The target was quinol monooxygenase YgiN from Solirubrobacter, and the binder was an antibody Fv made of a VH and a VL domain. Nothing here was tested at the bench: structures, contacts and rankings all came from computed models, so whether any design truly binds is unknown. Residues are numbered sequentially along each chain shown.

Target: MAYDPPVPESVLAITRIHGLAGRRDELRALMQATERAVAQEAGCRTYRFAAMLDDPDEYVHVQEWADEAAWVAHQRSTAFRDYQQALFDLLARPSDMEVHRGATRSRPEPSGLPDPRALD

Starting design: VH: QVQLKESGPGLVQPSQTLSLTCTVSGFSLTNLGVNWVRQATGRGLEWMGGVFSEEYTDYNSALKSRLTITRDTSKSQVFLKMHSLQSEDTATYYCARFGFGDEKSKKDGGAWGQGTTVTVSS VL: DIQMTQSPASLSASLGETVTIECRASEDIFLALAWYQQKPGKSPQLLIYNAEFLQTGVPSRFSGSGSGTQYSLKINSLQSEDVASYFCQHISSAGHTFGGGTKLELK

Computed backbone of the complex, before any changes:
Amino acid sequence: MAYDPPVPESVLAITRIHGLAGRRDELRALMQATERAVAQEAGCRTYRFAAMLDDPDEYVHVQEWADEAAWVAHQRSTAFRDYQQALFDLLARPSDMEVHRGATRSRPEPSGLPDPRALD
Amino acid sequence: QVQLKESGPGLVQPSQTLSLTCTVSGFSLTNLGVNWVRQATGRGLEWMGGVFSEEYTDYNSALKSRLTITRDTSKSQVFLKMHSLQSEDTATYYCARFGFGDEKSKKDGGAWGQGTTVTVSS
Amino acid sequence: DIQMTQSPASLSASLGETVTIECRASEDIFLALAWYQQKPGKSPQLLIYNAEFLQTGVPSRFSGSGSGTQYSLKINSLQSEDVASYFCQHISSAGHTFGGGTKLELK
Repeated sequence: MAYDPPVPESVLAITRIHGLAGRRDELRALMQATERAVAQEAGCRTYRFAAMLDDPDEYVHVQEWADEAAWVAHQRSTAFRDYQQALFDLLARPSDMEVHRGATRSRPEPSGLPDPRALD
Repeated sequence: QVQLKESGPGLVQPSQTLSLTCTVSGFSLTNLGVNWVRQATGRGLEWMGGVFSEEYTDYNSALKSRLTITRDTSKSQVFLKMHSLQSEDTATYYCARFGFGDEKSKKDGGAWGQGTTVTVSS
Repeated sequence: DIQMTQSPASLSASLGETVTIECRASEDIFLALAWYQQKPGKSPQLLIYNAEFLQTGVPSRFSGSGSGTQYSLKINSLQSEDVASYFCQHISSAGHTFGGGTKLELK
């Protein structure tokens, strides 16, 4: 069998965040600023916050990093440290994170239809 | 500046209930959690539990059945109540705020009370 | 629950030596690790947060490193005031787990 080099293992982290209702605008401003700062970090594929439909103070944070090294570098970054320090005072309860490693990533066509751009 | 101070009885009998108070200043209990940690003489630190908001309290599973942590934000106080004391509960009890330090914001990384020693003796 | 295993339990060293204390987590803790110094009869004092950053006022001879499940505290050029017990802690906003501690003594 011919040698196939290993595919870098991406890291997917999903966090539930519960903010204080009285400080919603402050938390959302922090989240938006953090998205902009982290988007410039090497290996950042996704770094987005979304509010839940039935609770405007509950959020899901989705992060995807190209590999473990990028994930570790992010955890040491000024952007993450600034976020973490500011976030600590804005939470109603502890956040809950789960991390997935080694998942196979694929991008199926939307709604089962071919992407027109992919027919080039 | 952030300060925490524990108070309560120094000597209790087996099977009795321990009641301790942590009085805090320099931060608001509505936004920040307070934890209880104990240490038997010459032993390691054991996290007992903490209160983060009025809706959320978490406990060490080994102590959960006999431990209650509550707070009164208007008095800046956190309370520990632990029933069914035994000699193994002899320890120094600390209340503490965990967190991260930052020179730019002048936040302390964490603050601990001085501790209060509780002896459980027959 | 995440278990923290600290080694060695006790350590003797001479002034001026470099000392390393290890801490292992039962699962990845994502750099959410603190180191504390505790002198006899005193409460713990924070040394290192986020695995590698010095708390304000801590001498630069202290340093932290590691990632994943394996972390270290290093003391360069040991001083007499560094005689203490040292603890690692996994820090989260809800629950916290401490290592068993390392008692550092002078030879």

In its modelled pose, the starting design straddled a helical face and the loop that follows it. VH F52 and Y56 lay against the target's R93 and P94, VH E55 paired with R93, and VH K107 formed a salt bridge with D89. On the other side, VL F30 sat against W71 and V99, VL D28 paired with R101, and VL E52 paired with R76. VL N50 hydrogen-bonded to Q84. This design was the first incumbent.

## VL L31Y + E52Y

This mutant carried two VL replacements, L31Y and E52Y, and was predicted to bind about as well as the incumbent, which stayed in place. L31 had rested on the target's Q75 and R76; Y31 turned to W71 and V72 and hydrogen-bonded to E68. E52 had formed a salt bridge with R76, whereas Y52 kept only a hydrogen bond and packing there. The new aromatic contacts may have offset the lost charge pair.

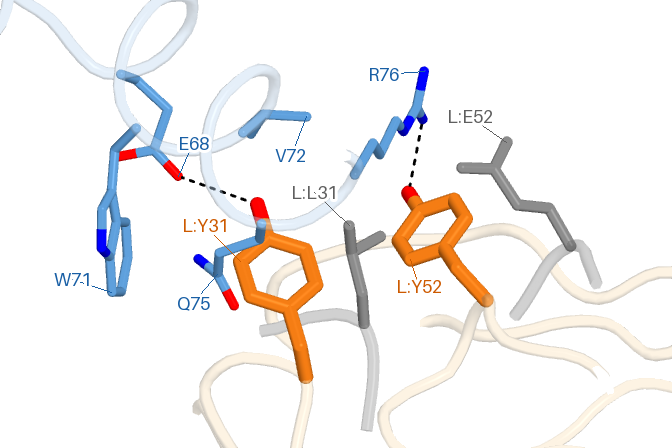
VL L31Y + E52Y near target residues E68, W71, V72, Q75 and R76, with the old side chains in gray, the new ones in orange and the target in blue. Here and below, any dashes link polar atoms that lie close in one sampled model; the text goes by what most predictions agree on, which may be fewer bonds.

## VH G33V + F52Y

The next mutant combined G33V and F52Y in VH. By the model it was far more likely to bind, and both replacements were carried forward. Their own contacts hardly explained this: V33 had no steady target contact, and Y52 covered the same L91, A92, R93 and P94 as F52 had. Elsewhere, VH R97 gained a salt bridge with the target's D89, and VH D58 came to rest on P94. A better-settled VH may account for the gain, but the two replacements could not be separated.

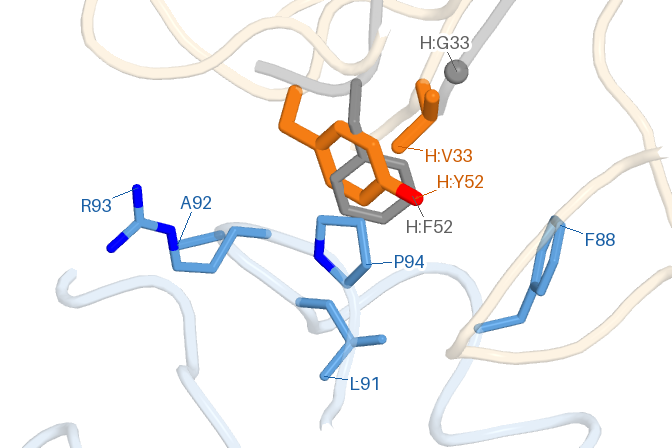
VH G33V + F52Y near target residues F88, L91, A92, R93 and P94.

## VH Y56H + G101S + S105Y

Three VH replacements, Y56H, G101S and S105Y, were predicted to destabilize the complex severely, and the incumbent was kept. Y56 had packed on the target's R93 and P94, but H56 held neither. G101 had only grazed Q85, and S101 made no steady contact. Y105 kept a neighbour in Q85 and added packing and a hydrogen bond at D82. These gains did not compensate; losing the larger aromatic ring at position 56 may have contributed.

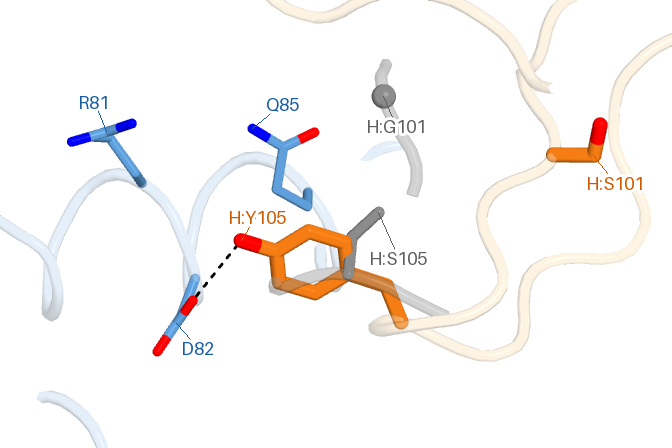
VH G101S + S105Y near target residues R81, D82 and Q85.

## VH Y52F + VH F100L + VL S93D

This mutant joined Y52F and F100L in VH to S93D in VL, and it came out behind the incumbent in the prediction. F52 kept A92, R93 and P94 of the target but lost L91. L100 held Q85 and F88 and added Q84. D93 still hydrogen-bonded to S95, though a backbone pairing there disappeared. Most contacts survived, so they do not explain the decline, nor do they show which replacement caused it.

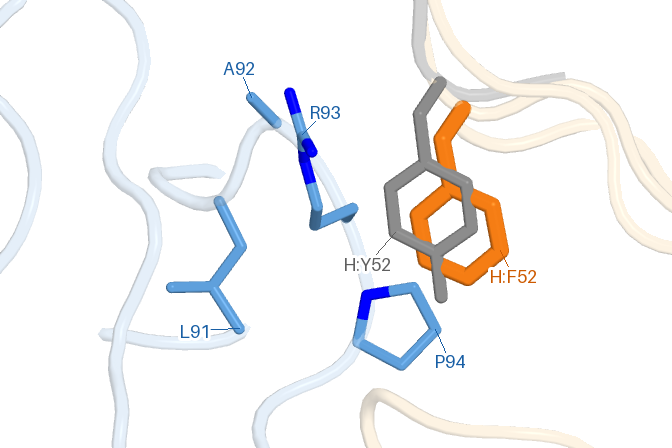
VH Y52F near target residues L91, A92, R93 and P94.

## VH Y52F + D58T

Here Y52F was paired with D58T, both in VH. The complex was predicted to be much less stable, and neither replacement was kept. F52 again lost its contact with the target's L91, while T58 only brushed P94, on which D58 had packed. VH N31 also let go of R23. Threonine removed the negative charge at position 58, a possible factor, although D58 had no recorded charge partner.

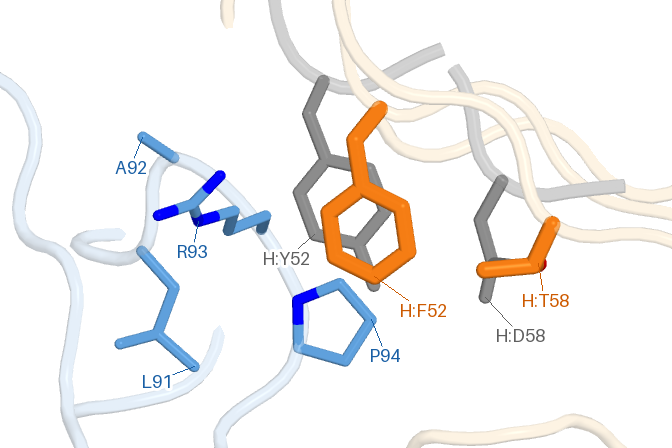
VH Y52F + D58T near target residues L91, A92, R93 and P94.

## VL S92F

A single VL replacement, S92F, made the design more likely to bind, by the model, and it joined the incumbent. S92 had made only passing contact with the target's Q84 and F88; F92 packed on M97. A large apolar ring against an apolar methionine is a plausible source of the gain. VL A94 also settled on P94, and the backbone of VH G101 hydrogen-bonded to Q85, while VH N31 lost R23.

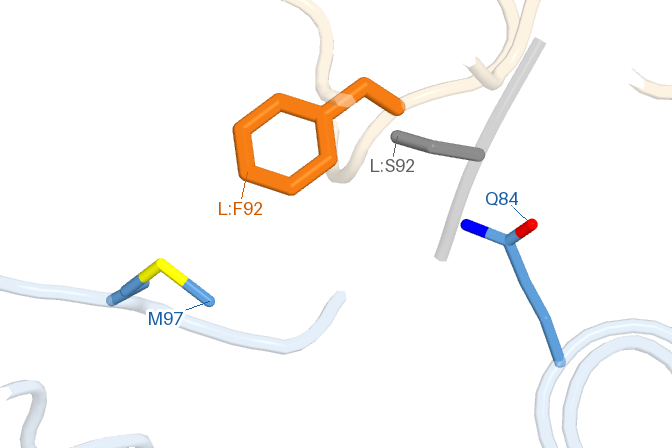
VL S92F near target residues Q84 and M97.

## VH Y52L + VL F30R + VL F53Y

This mutant carried Y52L in VH with F30R and F53Y in VL. It fell far behind in the prediction, and the incumbent stood. The model did not place the mutant reliably, so its new contacts cannot be read. Before the change, Y52 had covered the target's A92, R93 and P94, F53 had lain on R81, and F30 had packed among W71, Q75, M97 and V99. Arginine would bring a positive charge into that largely apolar setting, one likely problem among three changes.

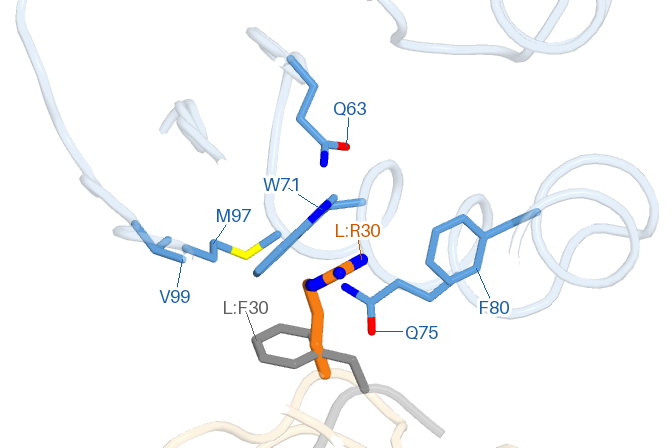
VL F30R near target residues W71, Q75, M97 and V99.

## VL D28Y + L31K

With D28Y and L31K in VL, the complex was predicted to be less stable, and the incumbent remained. Y28 gained packing on the target's W71 and a hydrogen bond to E68, where D28 had only skimmed R101. K31, however, made glancing contact with Q75 and R76, on which L31 had packed. The salt bridge from VL E52 to R76 was lost too. Placing a lysine beside the like-charged R76 may have hurt, but the pair was not separated.

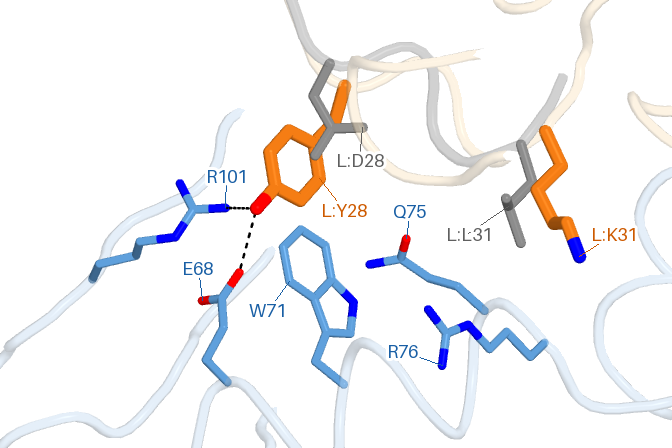
VL D28Y + L31K near target residues E68, W71, Q75, R76 and R101.

## VH R97E

The lone VH replacement R97E came out behind in the prediction and was not carried forward. R97 had formed a salt bridge with the target's D89; E97 found no steady partner. The binder also shifted its pose, and VH F100 moved from Q84 and Q85 to L91, R93 and P94. Reversing the charge opposite an aspartate probably explains the loss, since two acids repel each other.

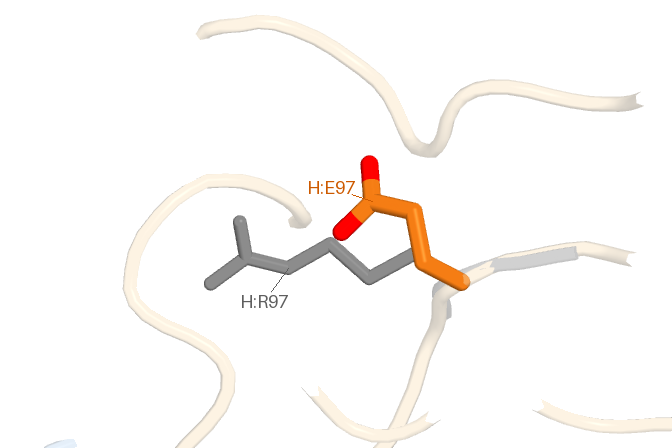
VH R97E, with the old binder laid onto the new pose and no target residue close enough to be drawn.

## VH D58V

Another single VH replacement, D58V, was predicted to weaken binding greatly, so D58 stayed. The direct contacts pointed the other way: V58 packed on the target's P94, which D58 had merely touched. The only recorded loss was between VL H96 and F88. As with D58T, a negative charge had been removed, which may matter here, but the contacts do not show how.

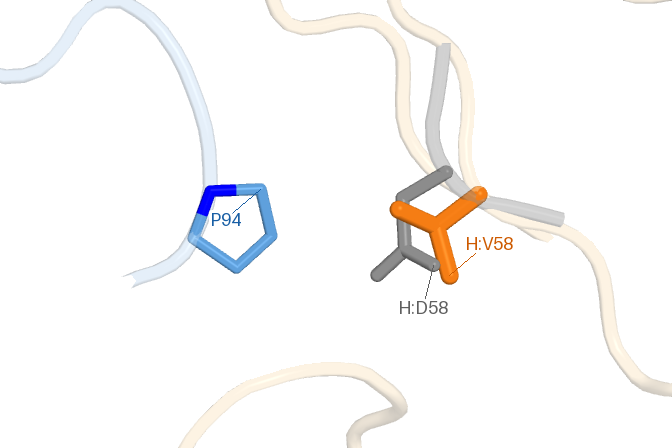
VH D58V near target residue P94.

## VH N31R + VH E54G + VL E52H

This mutant brought together N31R and E54G in VH and E52H in VL. It was predicted to stabilize the complex, and all three replacements entered the incumbent. R31 formed a salt bridge with the target's E26 and packed on R23, despite the like charge there. G54 lightly touched L20, L91 and A92, where E54 had had no steady contact. H52 exchanged a salt bridge with R76 for hydrogen bonds and packing. The new charge pair with E26 may have helped, though credit cannot be divided.

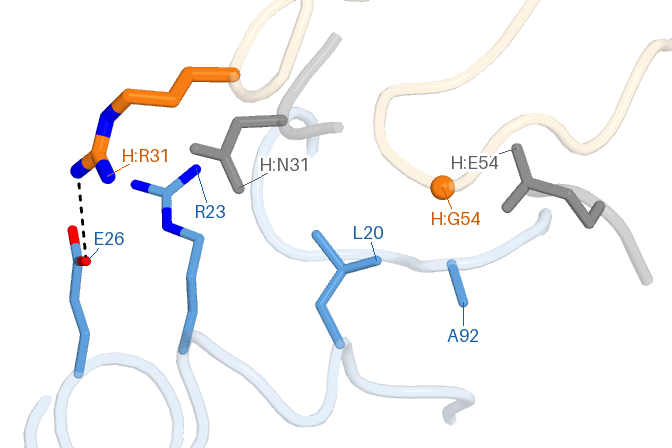
VH N31R + E54G near target residues L20, R23, E26 and A92.

## VL F30L

The single VL replacement F30L left the design less likely to bind, by the model, and F30 was retained. L30 still packed on the target's W71, Q75 and M97 but no longer reached V99. Leucine is smaller than phenylalanine and lacks its aromatic ring, which probably made it a poorer partner for this site. A new hydrogen bond from the backbone of VL G66 to R76 did not make up the difference.

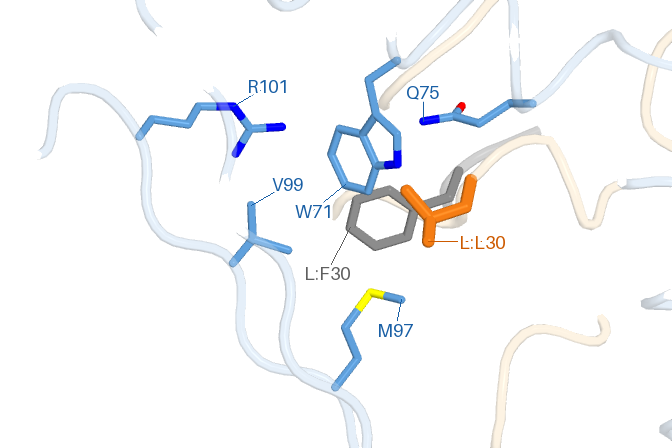
VL F30L near target residues W71, Q75, M97, V99 and R101.

## VH S53N

Replacing VH S53 with asparagine, S53N, produced no meaningful predicted change, and the incumbent kept its serine. Both side chains hydrogen-bonded to the backbone of the target's D89. N53 also packed on L20, and the neighbouring VH G54 gained a backbone pairing with A92. Since both residues are polar and kept the main contact, a similar result is unsurprising.

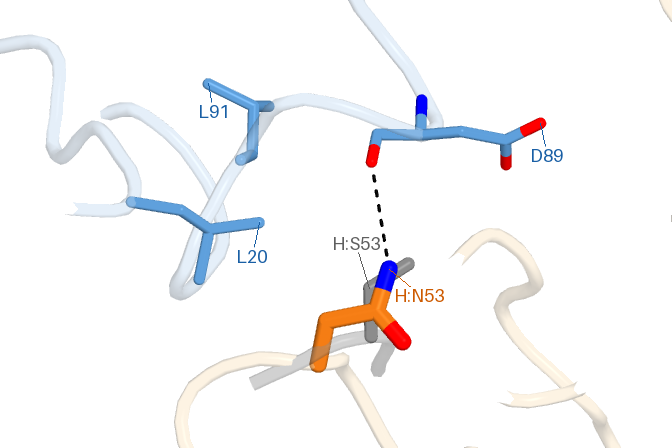
VH S53N near target residues L20, D89 and L91.

## VH Y56Q + VL N50W

Y56Q in VH and N50W in VL were predicted to destabilize the complex strongly, and the incumbent was unchanged. No trustworthy placement emerged for either new side chain. Y56 had packed on the target's R93 and P94, and N50 had hydrogen-bonded to Q84. Glutamine lacks tyrosine's ring and tryptophan is far bulkier than asparagine; either difference might have been harmful.

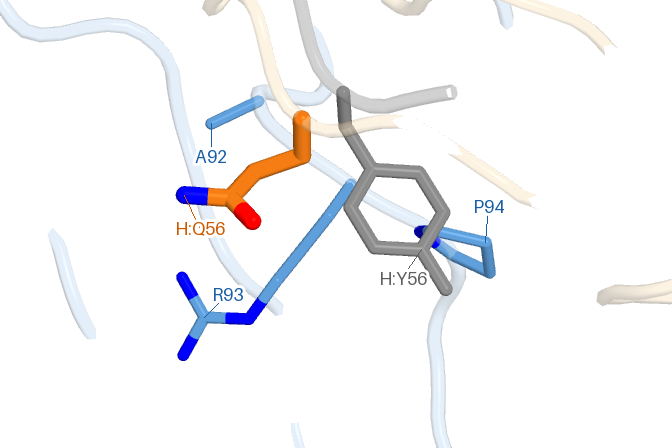
VH Y56Q near target residues A92, R93 and P94.

## VH R31L + VH R97S + VL F53D

This mutant combined R31L and R97S in VH with F53D in VL. It trailed the incumbent by a wide margin in the prediction and was set aside. L31 gave up the salt bridge with the target's E26, and S97 gave up the one with D89. D53 replaced packing on T78 and R81 with a salt bridge to R81. The pose shifted, and VH K104 took over the pairing with D89. Losing two positive charges opposite acids may well have outweighed these gains.

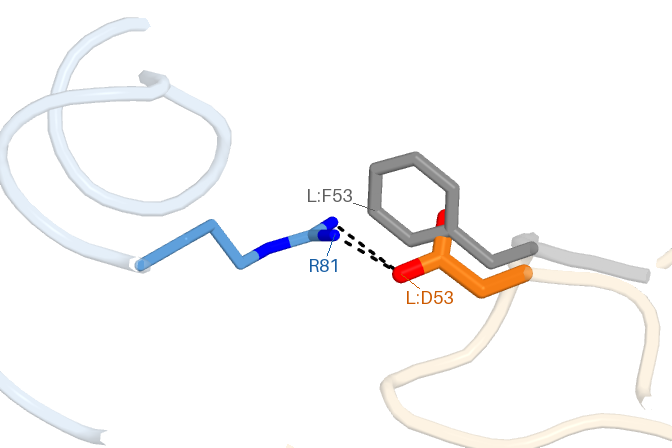
VL F53D near target residue R81, with the old binder laid onto the new pose.

## VH G101L

The VH replacement G101L ranked level with the incumbent in the prediction, which therefore stood. G101 had barely met the target's Q85, and L101 made no steady contact at all. With so little at stake in the interface, the added bulk seems to have been tolerated.

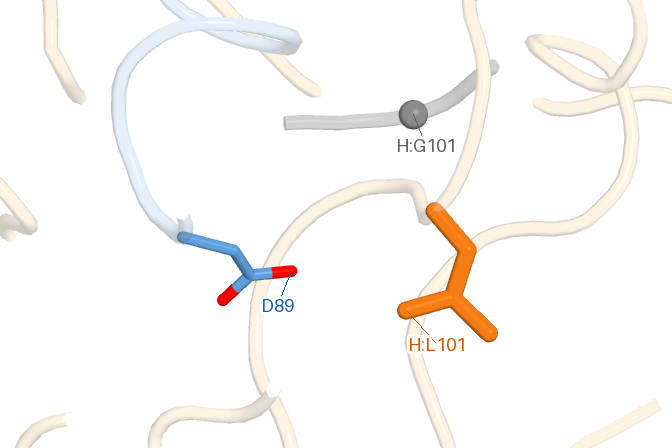
VH G101L near target residue D89, with the old binder laid onto the new pose.

## VH F100P + VL F30Y

F100P in VH and F30Y in VL together left predicted binding essentially unchanged, and neither was adopted. P100 kept the target's Q84 and Q85 but lost F88 and the backbone hydrogen bond to Q85, as proline has no backbone N–H to offer. Y30 held all four of F30's partners: W71, Q75, M97 and V99. Preserving the aromatic ring there may explain part of the tolerance.

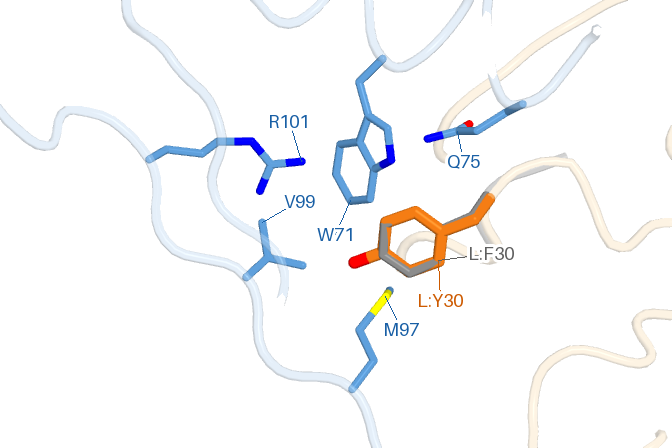
VL F30Y near target residues W71, Q75, M97, V99 and R101.

## The final design and what the target favoured

The last incumbent was the overall best, and it was predicted to bind far better than the starting design. It carried N31R, G33V, F52Y and E54G in VH, and E52H and S92F in VL.

Final design: VH: QVQLKESGPGLVQPSQTLSLTCTVSGFSLTRLVVNWVRQATGRGLEWMGGVYSGEYTDYNSALKSRLTITRDTSKSQVFLKMHSLQSEDTATYYCARFGFGDEKSKKDGGAWGQGTTVTVSS VL: DIQMTQSPASLSASLGETVTIECRASEDIFLALAWYQQKPGKSPQLLIYNAHFLQTGVPSRFSGSGSGTQYSLKINSLQSEDVASYFCQHIFSAGHTFGGGTKLELK

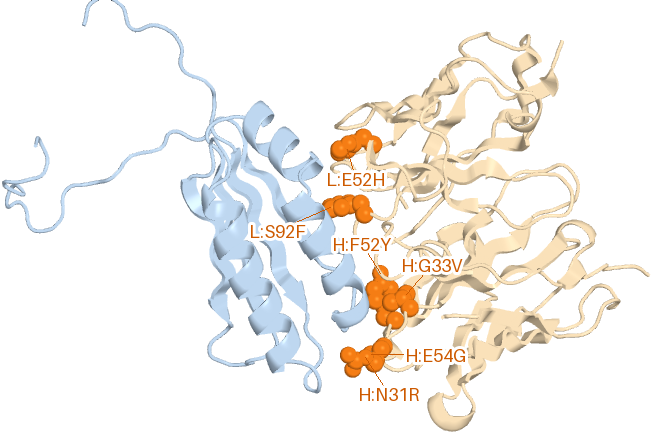
The whole final complex, with the target in pale blue, the binder in pale orange and the side chains that differ from the start as orange spheres.

The predictions favoured three kinds of side chain. Against the target's W71, Q75, M97 and V99, they favoured an aromatic residue at VL 30: tyrosine was tolerated, leucine alone was worse, and arginine appeared only in a failed combination. VL F92 added useful apolar packing on M97.

Around R93 and P94, tyrosines at VH 52 and 56 were favoured, though every test of them came in company. Aspartate at VH 58 was best kept, for reasons the contacts leave open.

Charge mattered at the acids. Arginine at VH 97 suited D89, and glutamate there was unfavourable; arginine at VH 31 probably suited E26. Near R76, VL 52 accepted hydrogen-bonding side chains, while lysine at VL 31 was suspect. VH 53 and 101 looked more permissive, and changes there promised little.